Mutations in a minibinder against a Mucilaginibacter DUF3828 domain-containing protein

The target was a DUF3828 domain-containing protein from Mucilaginibacter, possibly a single domain of it. The site was a surface of helices and loops with both hydrophobic and charged side chains. No experimental measurements were used; all structures and binding effects were computational predictions.

Target sequence: MKKLTLIILLVASTAVCRAQNTTAADQQAMAMLKNFYTAYMTEVAVGNSHNFVKKLTTIQKKYCTPALVEQIPALIERTDCDPFLKAQDSNVENIKSLSFKKDARAVNLFIVSYTDIYRHNKTTIKLTVVKQKDNFKIASVF

Starting sequence of the 77-residue binder: MTEEEIRYAEQQKAYPKVKAELKRLLKADPDGQKEILREIVKLIKANDMTQMQLFLLVQEFLKIEPEDVDEIYDAVQ

Binder helix 3 lay across the middle of the site, against target Val44, Phe52, Ile76 and the loop from Asp80 to Asp89. Helix 1 ran past that loop toward target Tyr118 and His120, while helix 4 met target Asn51 to Lys54. All mutations were in the binder. Each design was compared with its parent, the best design up to that point, initially the starting sequence.

With Leu56Phe/Gln59Arg, binding would probably be severely compromised. In helix 3 of the parent, Leu56 packed against target Ile76, Cys81, Asp82 and Gln88, while Gln59 hydrogen-bonded to target Gln60 and touched Ile76. The variant had no reliable binding pose. The larger side chains may have crowded the interface, but their effects could not be separated.

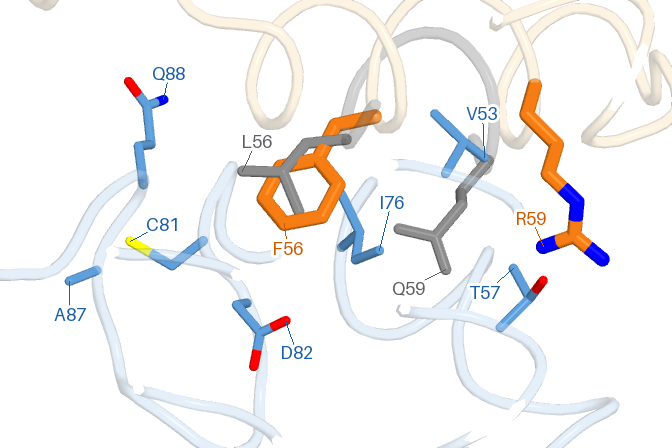
Leu56Phe/Gln59Arg near target Val53, Thr57, Ile76, Cys81, Asp82 and Gln88, with old side chains gray, new ones orange and target residues blue. Each close-up shows one of several predicted models, with close polar atoms joined by dashes; the text counts only contacts that most of the models share.

Carrying Tyr15Trp/Tyr73Gln, the binder was predicted to be weaker than the parent. In helix 1, Trp15 kept the tyrosine's packing on target Asp80 and Gln88 and added a hydrogen bond to Asp80. In helix 4, Gln73 lost the hydrogen bond to target Asn48, and nearby binder Asp70 stopped packing on target Phe52 and Val53. This suggested a cost at helix 4, though neither mutation was tested alone.

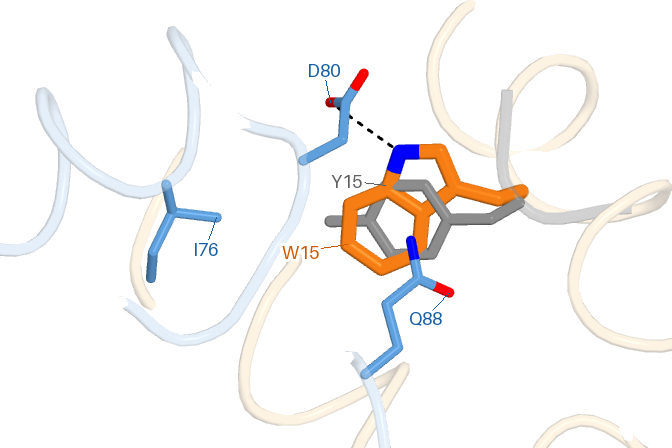
Tyr15Trp beside target Ile76, Asp80 and Gln88.

Against the parent, Gln53His/Tyr73Ser was predicted to leave a far poorer binder. Gln53 in helix 3 had hydrogen-bonded to target Gln88, and Tyr73 to target Asn48. The shorter replacements may have fallen short of these partners, but no dependable complex emerged to show this.

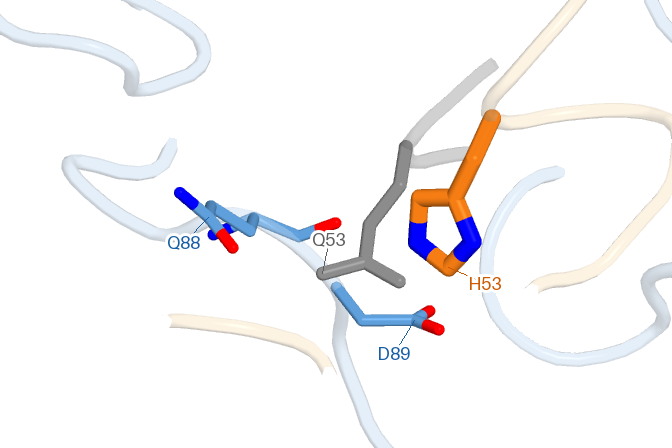
Gln53His laid onto the parent's pose, near target Gln88 and Asp89.

In the calculations, Gln59Leu appeared to compromise binding severely. Leucine could not reproduce the glutamine's hydrogen bond to target Gln60, and the variant could not be placed on the target with confidence. This single mutation suggested that the polar amide mattered, despite the hydrophobic target Ile76 next to it.

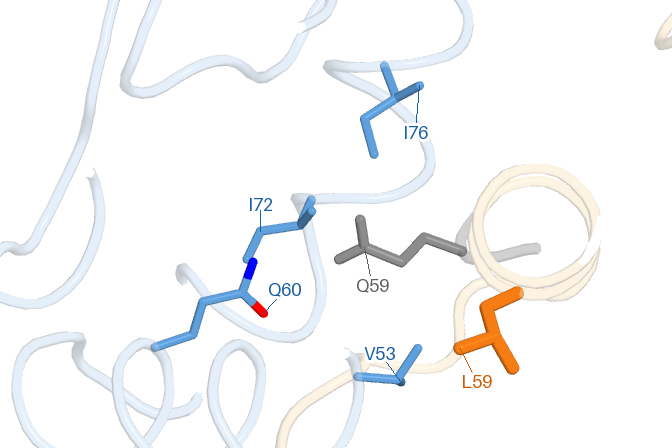
Gln59Leu superimposed on the parent's pose, near target Val53, Gln60, Ile72 and Ile76.

Phe55Asp was flagged for a large predicted loss of affinity. From helix 3, Phe55 had rested on target Phe52, Val53, Leu56 and Thr57. The variant found no convincing pose, probably because a small charged group had replaced an aromatic ring on a largely hydrophobic patch.

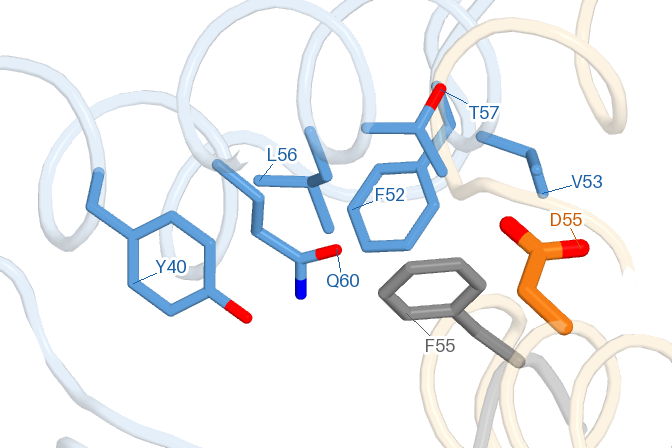
Phe55Asp laid onto the parent's pose, among target Tyr40, Phe52, Val53, Leu56, Thr57 and Gln60.

Against the target, the Glu5Leu/Val69Ala variant was predicted to perform on par with the parent. In helix 1, Glu5 had packed against and hydrogen-bonded to target His120, whereas Leu5 packed on target Tyr118. In helix 4, Ala69 still reached target Val53. The new nonpolar contact may have offset the lost hydrogen bond. The parent was retained.

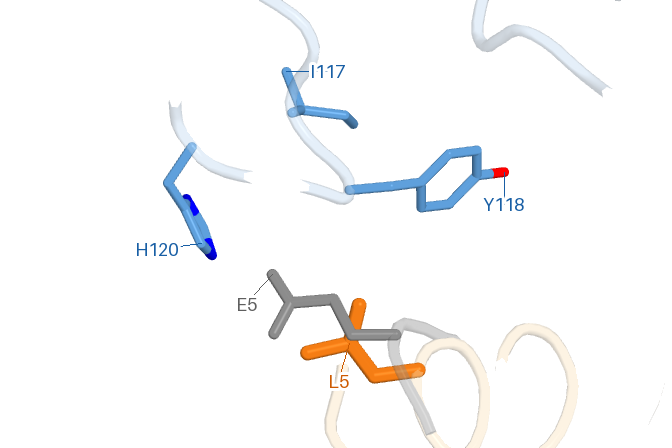
Glu5Leu beside target Ile117, Tyr118 and His120.

With Thr50Val/Gln51Leu, binding would probably be greatly impaired. Thr50, in the loop before helix 3, had hydrogen-bonded to target Asp89, and Gln51 to the backbone of target Asn48 and Ser49. Neither nonpolar side chain could form such bonds, and no reliable pose was obtained. The share of each mutation was unresolved.

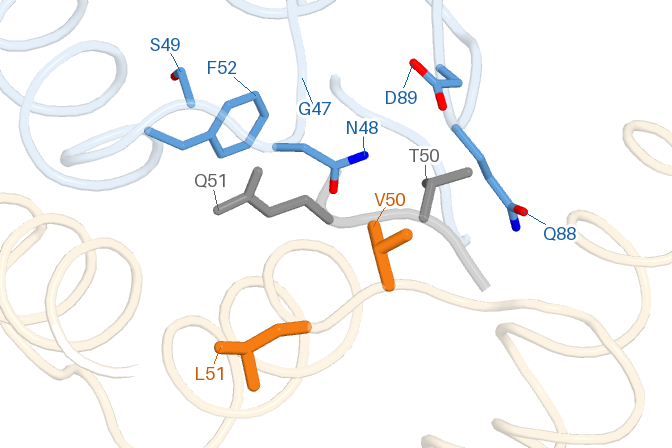
Thr50Val/Gln51Leu superimposed on the parent's pose, near target Gly47, Asn48, Ser49, Phe52, Gln88 and Asp89.

Carrying Tyr8Arg, the binder was probably no different from the parent in predicted strength. Like the tyrosine in helix 1, the long arginine packed on target Asp89 and Tyr118, and it added a hydrogen bond to Tyr118. This may have balanced the loss of contact between Asp89 and binder Thr50 and Met52. The mutation was not kept.

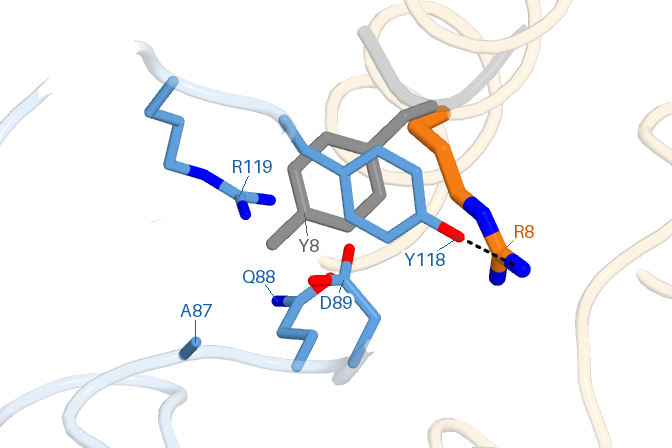
Tyr8Arg beside target Gln88, Asp89, Tyr118 and Arg119.

Relative to the parent, Tyr8Gln was predicted to give a poorer binder. Gln8 touched target Tyr118 but no longer target Asp89, and binder Thr50 and Met52 again lost contact with Asp89. The comparison with arginine suggested that position 8 needed a side chain large enough to span both target residues.

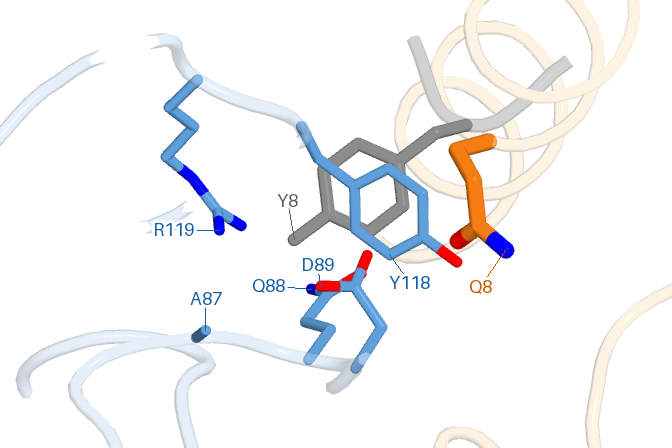
Tyr8Gln beside target Gln88, Asp89, Tyr118 and Arg119.

Glu5Asn appeared to weaken the modelled binding. The shorter Asn5 lost target His120 and only grazed target Tyr118, and binder Thr50 lost its hydrogen bond to target Asp89. Since leucine had been tolerated while packing on Tyr118, the likely problem was lost contact with this edge of the site, more than lost charge.

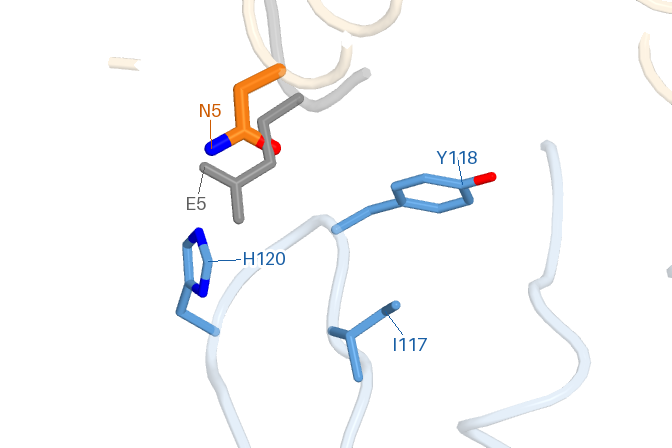
Glu5Asn near target Ile117, Tyr118 and His120.

For Gln12Tyr/Gln59Phe, the prediction was a steep drop in affinity. Gln12 in helix 1 had only brushed target Gln88 and Arg119, whereas Gln59 had hydrogen-bonded to target Gln60. No trustworthy pose was found. Removing the Gln59 amide could have sufficed, as with leucine, so the effect of Tyr12 remained unknown.

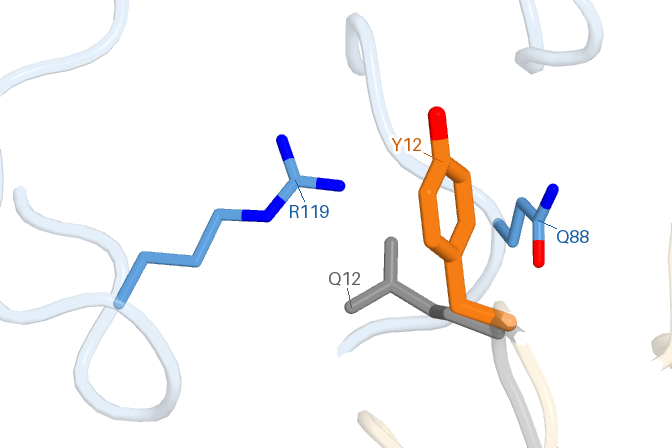
Gln12Tyr laid onto the parent's pose, near target Gln88 and Arg119.

The Pro66Gly variant performed about as well as the parent in the predictions. Pro66 in helix 4 had packed on target Val53, Lys54 and Thr57, while glycine made only faint contact with Val53 and Lys54. That packing apparently contributed little, and the parent was unchanged.

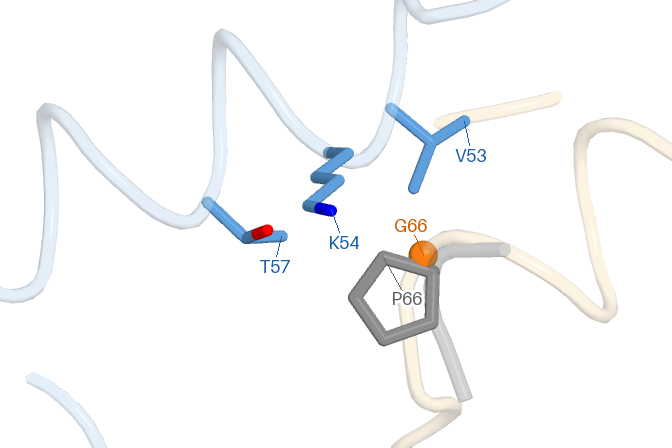
Pro66Gly beside target Val53, Lys54 and Thr57.

With Glu5Leu/Asp74Pro, binding would probably be essentially untouched. Leu5 again exchanged target His120 for Tyr118, and neighboring binder Glu4 gained a hydrogen bond to target Asn91. Late in helix 4, Asp74 had hardly met target His50, so little seemed to be lost when proline made no lasting contact. Neither mutation was carried forward.

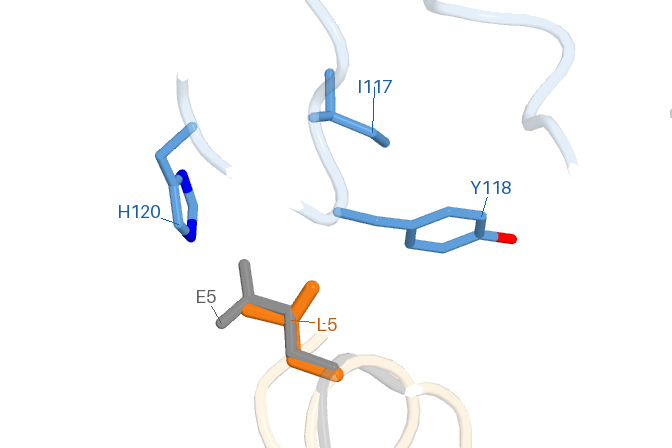
Glu5Leu near target Ile117, Tyr118 and His120.

Carrying Met52Leu/Glu67Asp, the binder was predicted to be stronger than the parent. In helix 3, Leu52 kept the methionine's packing on target Val44, Asp82 and Asp89 but exchanged target Phe52 for Gln88. In helix 4, Asp67 preserved the salt bridge to target Lys54. Binder Tyr8 gained packing and a backbone hydrogen bond with target Gln88, and binder Glu5 reached target Tyr118, although Thr50 lost its hydrogen bond to target Asp89. A closer fit around Gln88 may have explained the gain, but neither mutation was isolated. This design became the parent.

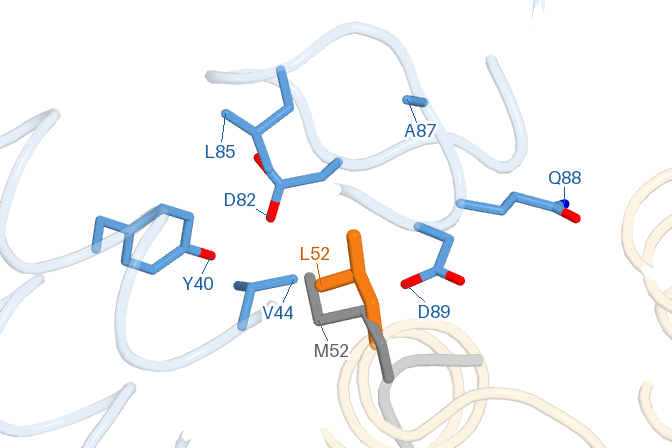
Met52Leu among target Tyr40, Val44, Asp82, Leu85, Gln88 and Asp89.

Against this new parent, Leu54Val was predicted to leave a far better binder. The smaller, β-branched valine in helix 3 packed on target Phe52, as leucine had, while adjacent binder Phe55 lost its contact with that ring. The contacts did not explain so large a gain. The mutation was carried forward into the parent.

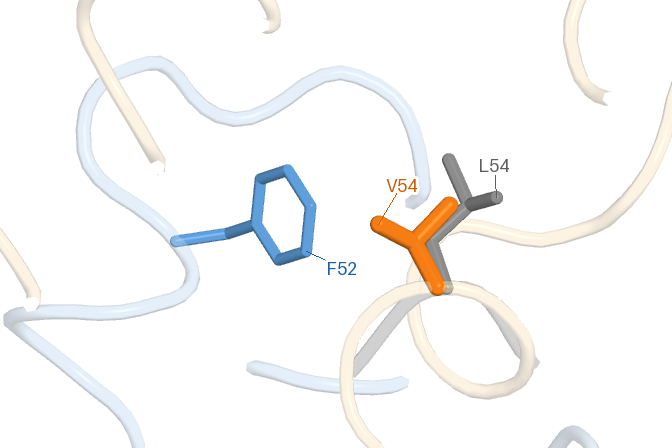
Leu54Val beside target Phe52.

In the calculations, Glu5Asp appeared to compromise binding heavily. Glu5 had engaged target Tyr118 and His120, but Asp5, with the same charge and one methylene fewer, held no stable contact. Binder Tyr8 also lost its interactions with target Gln88. Together with the asparagine and leucine designs, this suggested that position 5 had to keep contact with this edge, which short polar side chains could not do.

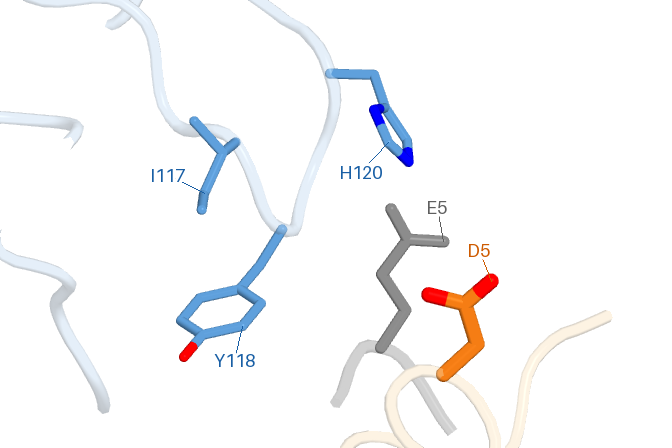
Glu5Asp near target Ile117, Tyr118 and His120.

Leu56Met registered as probably neutral for predicted affinity. The flexible methionine retained packing on target Ile76, Cys81, Asp82 and Gln88 and extended to Asp80, while binder Phe55 gained contact with target Tyr40. The pocket seemed to accept either aliphatic side chain, and leucine was retained.

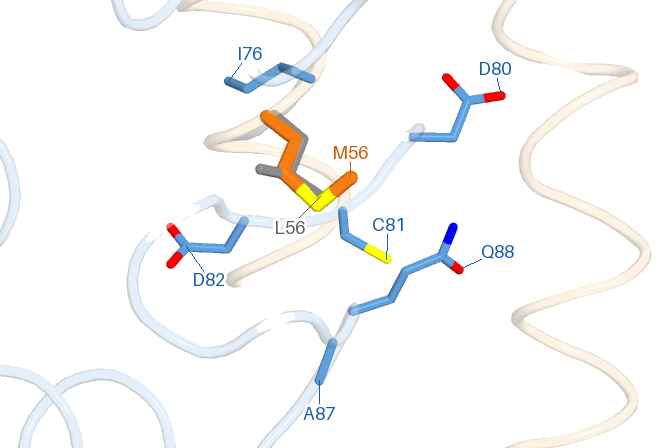
Leu56Met among target Ile76, Asp80, Cys81, Asp82 and Gln88.

Against the target, the Gln51His variant was predicted to perform far worse than the parent. His51 still packed on target Phe52, but it hydrogen-bonded to the backbone of target Gly47 instead of Ser49 and lost contact with Asn48. Binder Val54, Glu60 and Pro66 also lost packing on target Phe52, Ile76 and Val53, respectively. The rigid ring may have fitted this loop poorly and shifted the binder.

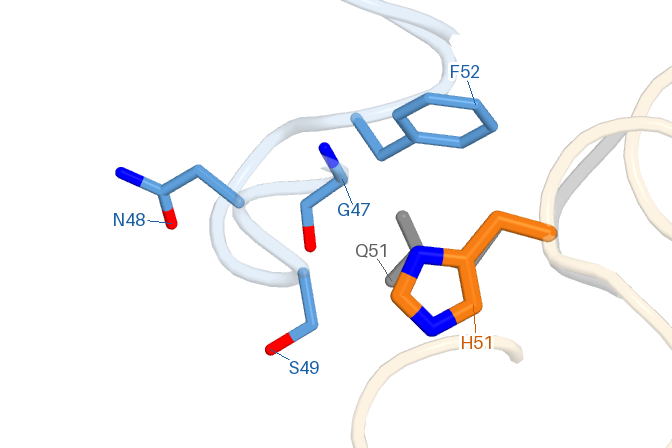
Gln51His beside target Gly47, Asn48, Ser49 and Phe52.

With Leu52Asn/Asp74Asn, binding would probably be little changed. Asn52 kept target Val44, gave up packing on Asp82, Gln88 and Asp89, and gained Phe52 and a hydrogen bond to the Gln88 backbone. Asn74 hydrogen-bonded to the backbone of target His50, whose side chain Asp74 had bonded in the parent. Binder Tyr8 lost contact with target Gln88, while binder Gln12 gained a hydrogen bond to it. These exchanges may have cancelled out, and the parent was kept.

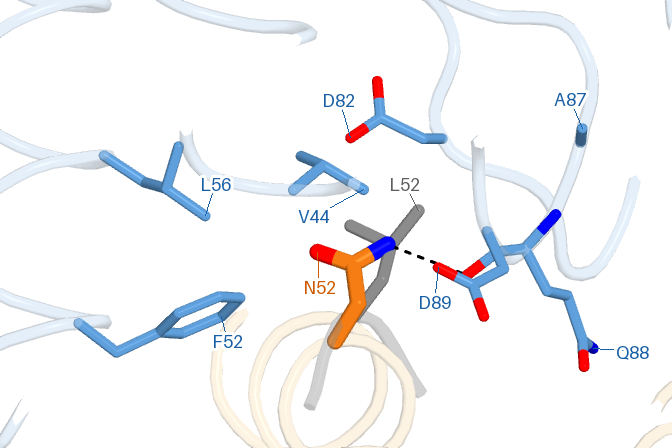
Leu52Asn among target Val44, Phe52, Leu56, Asp82, Gln88 and Asp89.

The best design overall was Met52Leu/Leu54Val/Glu67Asp. It was predicted to bind far better than the starting design, with a confidently modelled interface.

Final sequence: MTEEEIRYAEQQKAYPKVKAELKRLLKADPDGQKEILREIVKLIKANDMTQLQVFLLVQEFLKIEPDDVDEIYDAVQ

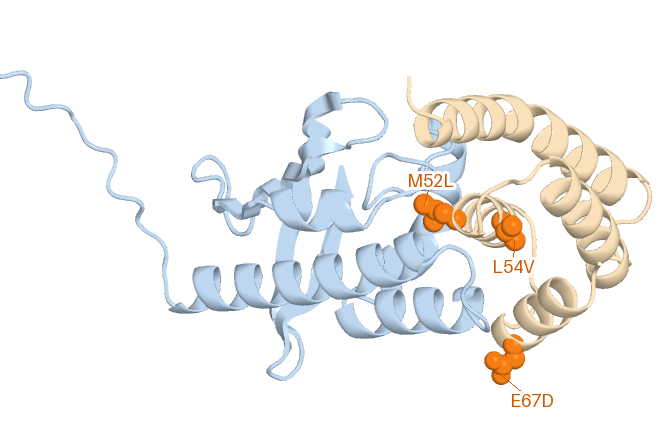
The final complex, with the target pale blue, the binder pale orange and the side chains that differ from the start shown as orange spheres.

For this target, the predictions favored an interface carried by binder helix 3, with hydrophobic packing flanked by well-placed amides. They favored Phe55 against target Val53 and Leu56, leucine or methionine at 56 against target Ile76 and Cys81, and valine over leucine at 54 beside target Phe52. Glutamine was preferred at 51, for the target backbone at Ser49, and at 59, for target Gln60. Leu52 was favored together with Asp67, which paired with target Lys54, although asparagine at 52 was tolerated in another pair.

In helix 1, the predictions favored reach: glutamate or leucine at 5 toward target His120 or Tyr118, and tyrosine or arginine at 8 across target Asp89 and Tyr118. Helix 4 tolerated changes at 66, 69 and 74, but both designs that replaced Tyr73 fared worse, each with a second mutation. The changes to avoid, on these predictions, were short polar residues at 5, glutamine at 8, aspartate at 55, and replacement of Gln51 or Gln59.